Client: The target is a DUF4595 domain-containing protein from Cytophagia: MKIIYGFLLLCIGLVGCKDKNDPIDMLGKAPILSQIKTNGKLQTEFIYNAENKLIEIRKYFDDGTNIWESRRYEYNKDKVVKSEFWSSHPLYLSSWPAPGKPLTLQSVTVYEYSSSQNQPAKELNYAADGKQLLSYTVHAYTLTGRKIKSQTFAAEGRETFTQTYEYDSRGNLSNWATSYWEYDTHANPLQNLQVPYSDPSWVSPNNATENFGKDANGKKTNVWRYEYTYTGWDFPLTMKTFIGGKLMGQSEFSYREWVR

The starting nanobody is: EVQLVESGGGLVQPGGSLTLSCAASGFQISNADLAWYRQAPGKKRELVAGINSNGLTLYADSVKGRFTISRDNAKNSVYLQMNSLRAEDTAVYYCAALLTSGVAPNIRYLYWGQGTLVTVSS

Here is the predicted structure of the unmutated complex.
Amino acid sequence: MKIIYGFLLLCIGLVGCKDKNDPIDMLGKAPILSQIKTNGKLQTEFIYNAENKLIEIRKYFDDGTNIWESRRYEYNKDKVVKSEFWSSHPLYLSSWPAPGKPLTLQSVTVYEYSSSQNQPAKELNYAADGKQLLSYTVHAYTLTGRKIKSQTFAAEGRETFTQTYEYDSRGNLSNWATSYWEYDTHANPLQNLQVPYSDPSWVSPNNATENFGKDANGKKTNVWRYEYTYTGWDFPLTMKTFIGGKLMGQSEFSYREWVR
Amino acid sequence: EVQLVESGGGLVQPGGSLTLSCAASGFQISNADLAWYRQAPGKKRELVAGINSNGLTLYADSVKGRFTISRDNAKNSVYLQMNSLRAEDTAVYYCAALLTSGVAPNIRYLYWGQGTLVTVSS
């Protein structure tokens, strides 16, 4: 029996030649990121509706069973118009959050679009009641649709956060403010989620291999390094995370077939 | 070395205002969730305000409408604007940073500043 590996192998007449890294399975379908496990335990789940639109991201405590956070997305047609942030703890506790508390709604975000943009022009962040505005963020784009600036304001209009974005020649986010990024040449499955991201590296076409700052002499500081293995369809299979040269964990990426 | 250094504390009358600042070094606050905590004598440390890496804010009920947290990633600093101060706001205020990985968000480090005293008395 012969199957197509990468470019050249043909699985003649056999449906049962599949595995999730098999190039034949890629011939009409994009991989859909479904889970990340870290140190053998479920870290993140990506949950989709019947139209393959991402509707929930669940993040777990280190036990792999208790949910720490859930972000939930609502669509109008193909655009995210609302998201909810659910958490078992208020953010920013004095210690690492511990399991044992139910998720409660922490905030609601409403997304506004200009008529010419597939990405939000403005994000309105509300308290759990959906009525009290907490903050809002405004985004600026190039004429070709690339985000270049985000400004966040308190409800009364005082600016609380400003971010600028720079890109390399491949379209990867090369830095924002004082944070610098380097990338591999393999496909990043996070860019395909098509929801407003909390981490701007999700918009990059490739996978981040380093994140760091620079001191006054341009020397790298606070280096976070990521080492990957890859599937046969060029997406991450495993990742080791190093912080300051110390291995902090190993993650495994799981994919499922795109369902039409 | 990772450090968080608070400043701007002091003595203020009720109804007054103060701005606390926290300067970070040894890490990029763009990778961090940031918060202000406070601890009054004989009490446990409590959250005052938080701001995540995307600028989303959270406030304790006791300070909503009076306090504003902000961050300036270019200056590697976080701020707390405190208005309409009351005697019960008297505490040592601590800056905290929870560093996160953008790819592996379960790997985190928590850092604290040394604290700055705020005293609200007539």

How does it sit on the target?

Consultant: The structures and binding outcomes here are computed predictions, not measurements. Numbering runs sequentially along each chain, with no antibody scheme, and residues are the binder's unless I assign them to the target.

In CDR1, Q28 hydrogen-bonds to the backbone of target T178, and N31 to target S179 and N211. In CDR2, N54 bonds to the backbone of target S198. CDR3 covers aromatic surface, with L99 on target W224, V103 on target Y226, and R108 on target W68 and W96. Framework Y37 meets target L93.

Client: May I ask whether D33G+R108S is good or bad news for binding?

Consultant: Bad news, by the prediction. R108 lies against target W68 and W96, whereas serine finds no lasting partner. Position 33 has none before or after. Losing a long side chain beside two tryptophans is a plausible cause, though glycine might also loosen CDR1. The starting design remains the running best.

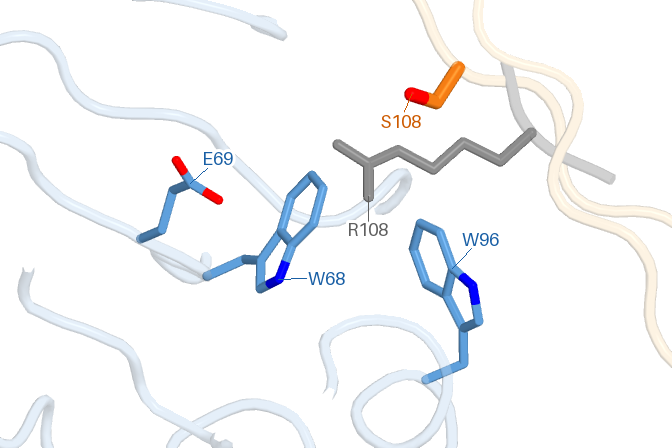
R108S is shown with target W68, E69 and W96, the old side chain in gray, the new in orange and the target's residues in blue. Dashes in these pictures mark polar contacts in a single prediction; some don't hold up in repeat predictions, and the text doesn't count them.

Client: Would N54T bind any differently from the running best?

Consultant: No, essentially no differently in the model, and it is not kept. Threonine gives up the backbone hydrogen bond to target S198 and only grazes target T152, F161 and S198, suggesting that the bond contributes little.

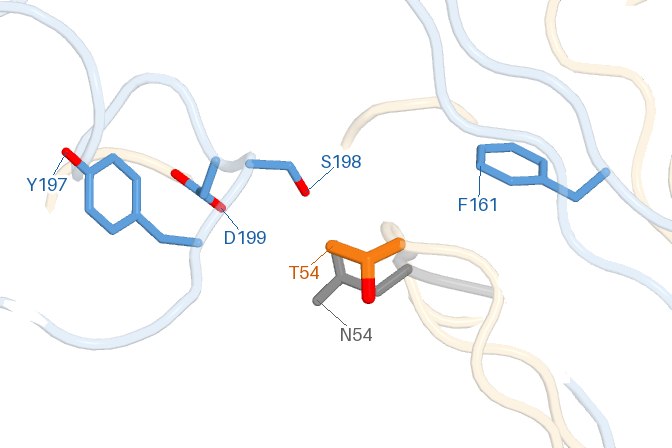
N54T is shown with target F161, Y197, S198 and D199.

Client: Say what N54R+A104P does to the interaction.

Consultant: It tightens the predicted interaction, making this mutant the running best. R54 keeps the bond to target S198 and adds a salt bridge to target E123. Where A104 hardly reaches the surface, proline rests on target L190 and F253, a hydrophobic patch suited to its ring. The binder also shifts, losing framework contacts with target R158 and T160. Neither change can take the credit alone.

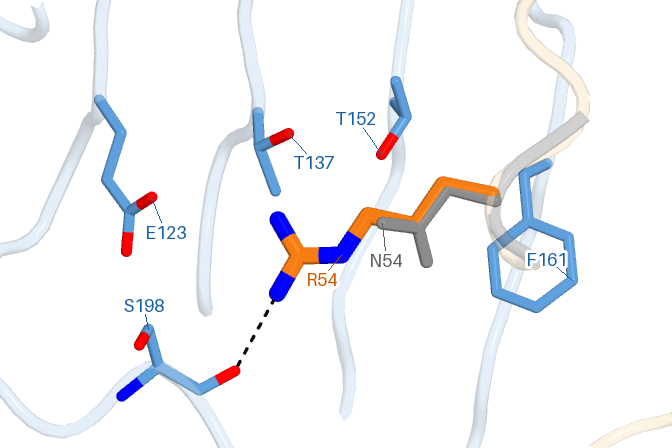
N54R is shown with target E123, T137, T152, F161 and S198, the old binder laid onto the new pose.

Client: Is G26Y+G102V harmful or helpful?

Consultant: Very harmful, the model suggests. G26 bonds through its backbone to target N222 and W224, while tyrosine leans on target K246 instead. V102 reaches target W181 and N211, but N31 loses its bond to the latter. Either glycine may allow a close backbone approach that a side chain disturbs.

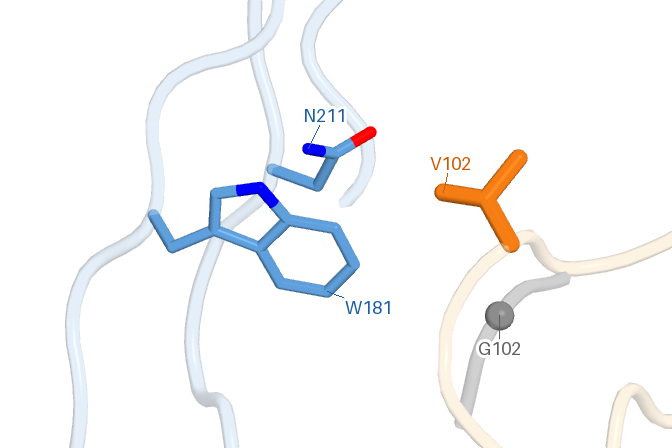
G102V is shown with target W181 and N211.

Client: Could you tell me whether D33A tends to improve or spoil binding?

Consultant: It is predicted to spoil it badly. Alanine touches target W96 where aspartate has no regular partner, yet R54 loses its salt bridge and P105 leaves target Q43. The local contact does not explain so large a drop; D33 may support the loops indirectly.

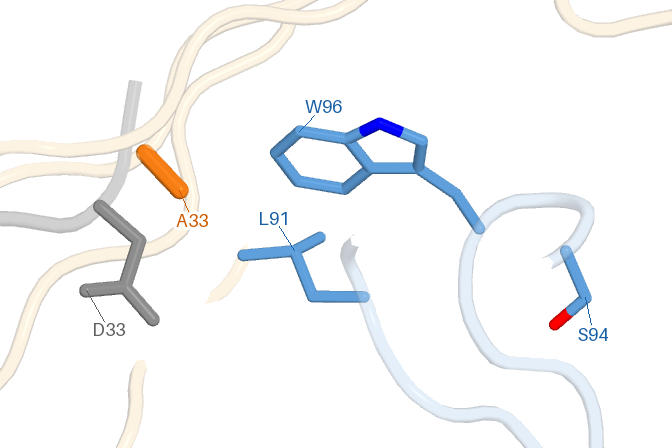
D33A is shown with target L91, S94 and W96.

Client: Is A97T+L98N+P105R good or bad news?

Consultant: Bad news for predicted binding. R105 forms a salt bridge with target D199 but abandons proline's place against target I36, Q43 and S251. N98 still meets target W68, and position 97 stays off the interface. Proline's fit and stiffness may be worth more than the charge pair, though the other changes could contribute.

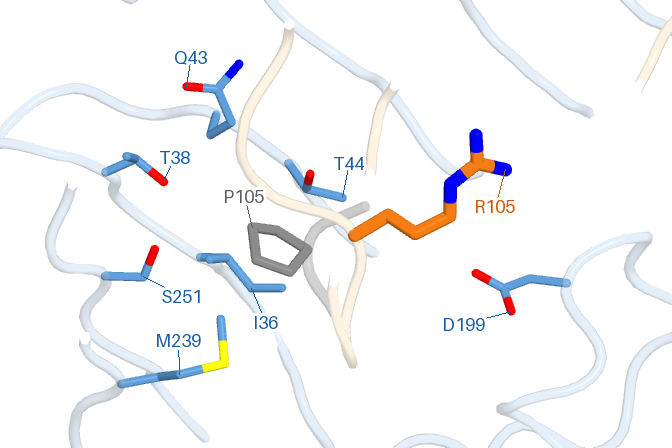
P105R is shown with target residues including I36, Q43, D199 and S251.

Client: Would Q28N+R54E+V103G leave it binding any differently?

Consultant: Yes, it is expected to bind far more weakly. The mutant has no reliable placement, so its contacts are unknown. The changes shorten Q28, which bonds to target T178 and N222, reverse the charge facing target E123, and remove the valine lying on target Y226 and M239. Any of these could matter.

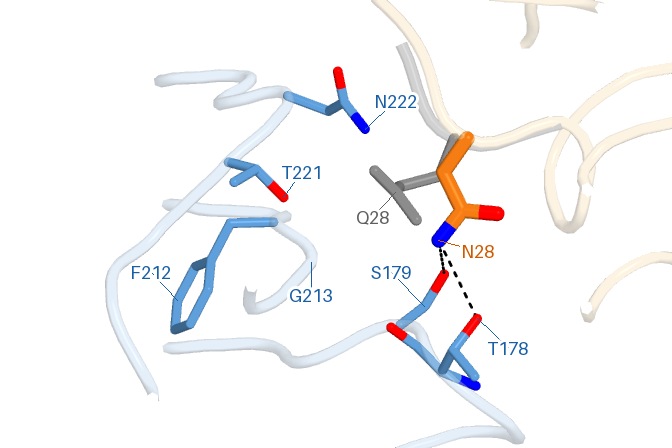
Q28N is shown with target residues including T178, F212, G213 and N222.

Client: Say what R54E+P104V+P105S does to the interaction.

Consultant: It loosens the modelled interaction. E54 bonds to target S198, but the salt bridge is gone. V104 still covers target L190 and F253, while S105 only skims the surface. The binder shifts, and Q28 loses its bond to target T178. The charge reversal, or a floppier CDR3 without its prolines, could be responsible.

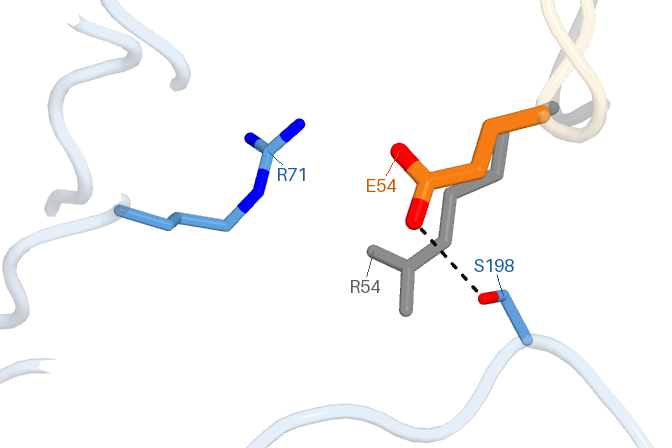
R54E is shown with target R71 and S198, the old binder laid onto the new pose.

Client: Is S30N harmful or helpful?

Consultant: Harmful, going by the prediction. Serine hydrogen-bonds to target S179, whereas asparagine merely brushes the target loop from W176 to S179. Neighboring N31 gains contact with target W176 but loses its bond to target N211. This polar network seems to need a small, precisely placed hydroxyl.

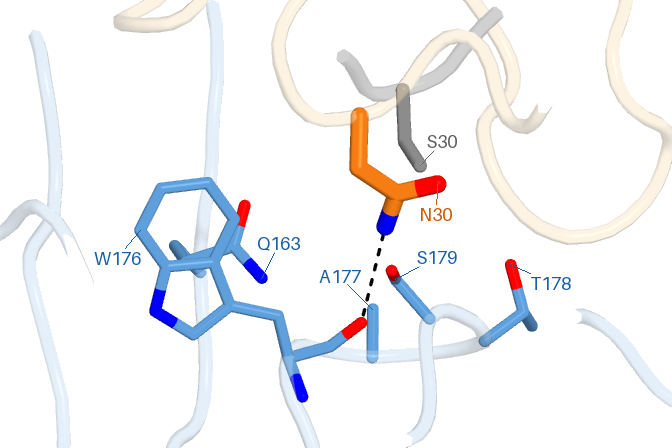
S30N is shown with target Q163, W176, A177, T178 and S179.

Client: Could you tell me whether L110F tends to improve or spoil binding?

Consultant: It improves predicted binding and joins the running best. Both side chains lie against target W96, so there is no new partner. An aromatic ring probably fits the broad tryptophan surface better than a branched leucine.

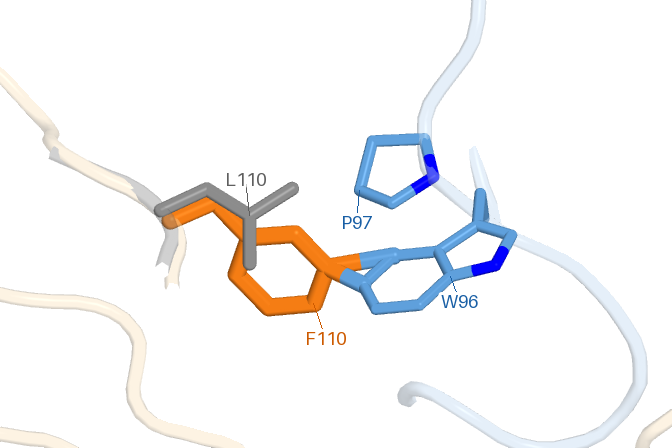
L110F is shown with target W96 and P97.

Client: May I ask whether N31F+R54Q+V103L is good or bad news?

Consultant: Very bad news, as computed. F31 trades the hydrogen bond to target N211 for contact with target W176 and W181. L103 leaves target Y226 and M239 for target W181, S201 and A208. In the running best, R54 now rests on target F161 without its salt bridge; glutamine keeps that contact and bonds to target S198. Elsewhere, N106 loses its bond to target D199. I suspect the added bulk at 31 or 103, but neither is isolated.

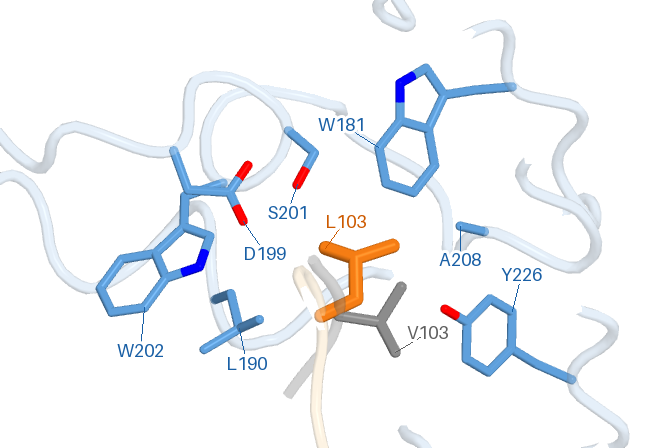
V103L is shown with target residues including W181, S201, A208 and Y226.

Client: Would L98V+V103I bind any differently from the running best?

Consultant: Yes, more weakly in the prediction. The shorter V98 loses target W68 and only grazes target L91. I103 keeps target Y226 but exchanges target M239 for target W181 and A208. Lost reach at 98 or a poorer fit at 103 may outweigh the added contacts.

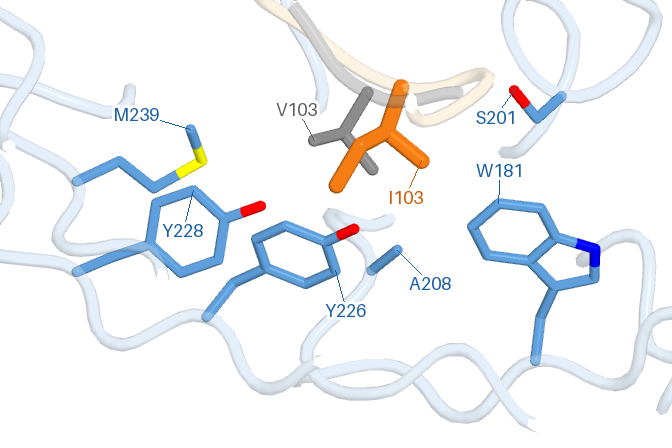
V103I is shown with target residues including W181, A208, Y226 and M239.

Client: Say what S53Y+L99I+S101T does to the interaction.

Consultant: It tightens the computed interaction, and all three changes enter the running best. S53 scarcely reaches target F161, whereas tyrosine settles against target W176. Positions 99 and 101 both stay on target W224, and N106 loses its bond to target D199. The new aromatic pairing is an attractive explanation, but the beta-branched I99 and T101 might also steady CDR3.

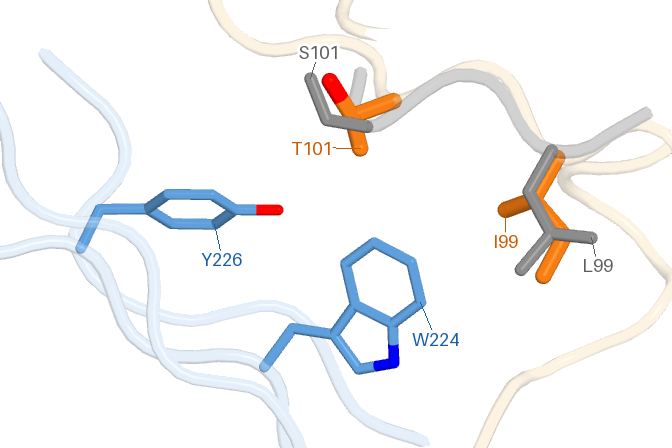
L99I+S101T is shown with target W224 and Y226.

Client: Is R108K harmful or helpful?

Consultant: Helpful, the model suggests, so this mutant becomes the running best. Lysine preserves the contact with target W68 and the salt bridge to target E69 that arginine makes at this stage. Arginine also sits close to the positive target K59, and lysine avoids that approach, probably easing repulsion. S30 gains a bond to the backbone of target S179 as well.

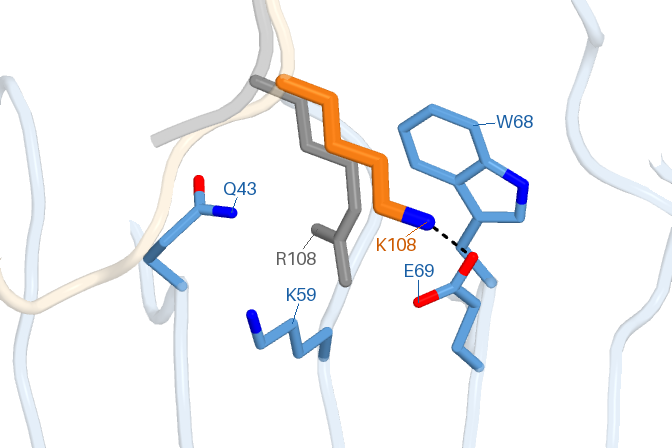
R108K is shown with target Q43, K59, W68 and E69.

Client: Does G26M+S30T+L56T tend to improve or spoil binding?

Consultant: It is predicted to spoil it severely. M26 keeps the backbone bonds to target N222 and W224. T30 still bonds to target S179 but loses target T178, and N31 loses its bonds to target S179 and N211. T56 gives up leucine's seat on target S135, T152, A154 and T160. A disrupted CDR1 network and lost CDR2 packing are both plausible causes.

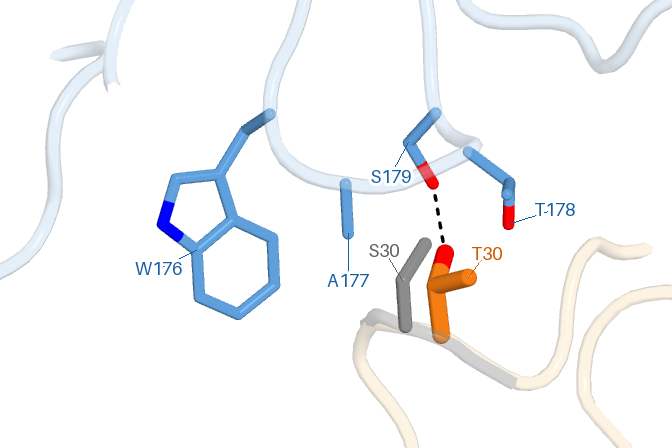
S30T is shown with target W176, A177, T178 and S179.

Client: Which design comes out best overall?

Consultant: The one carrying S53Y+N54R+L99I+S101T+A104P+R108K+L110F, which has a confidently modelled interface and is predicted to bind far better than the start: EVQLVESGGGLVQPGGSLTLSCAASGFQISNADLAWYRQAPGKKRELVAGINYRGLTLYADSVKGRFTISRDNAKNSVYLQMNSLRAEDTAVYYCAALITTGVPPNIKYFYWGQGTLVTVSS

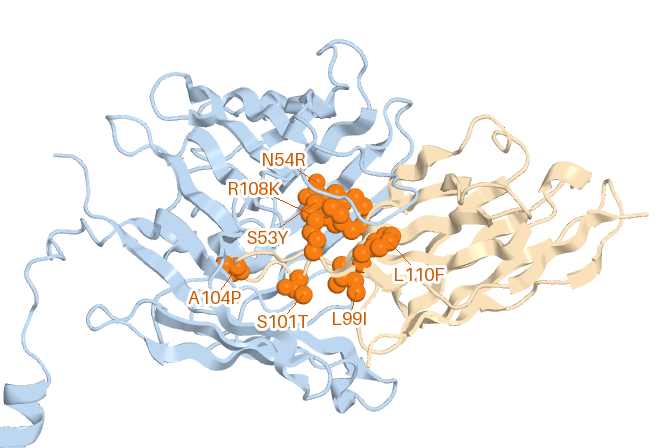
The final complex is shown with the target in pale blue, the binder in pale orange and the changed side chains as orange spheres.

Client: What does this target want from a binder?

Consultant: The predictions favor a precise polar fit in CDR1: the backbone of G26 against target N222 and W224, with Q28, S30 and N31 bonding around target T178, S179 and N211. In CDR2, they favor aromatic Y53 on target W176, long R54 along target T152 and F161, and hydrophobic L56 beside target A154.

In CDR3, they favor compact shapes: I99 and T101 on target W224, V103 on target W181 and Y226, P104 on target L190 and F253, and P105 on target I36 and Q43. The clearest evidence, from single changes, supports an aromatic ring at 110 against target W96 and lysine at 108 paired with target E69. Most other preferences rest on combined changes and are less certain.

They argue against enlarging S30 or replacing D33 with alanine and, more tentatively, against bulk at 26, 31, 102 or 103, a negative charge at 54, and removing the CDR3 prolines. New contacts tend not to improve predicted binding when they come at the cost of CDR1's hydrogen bonds.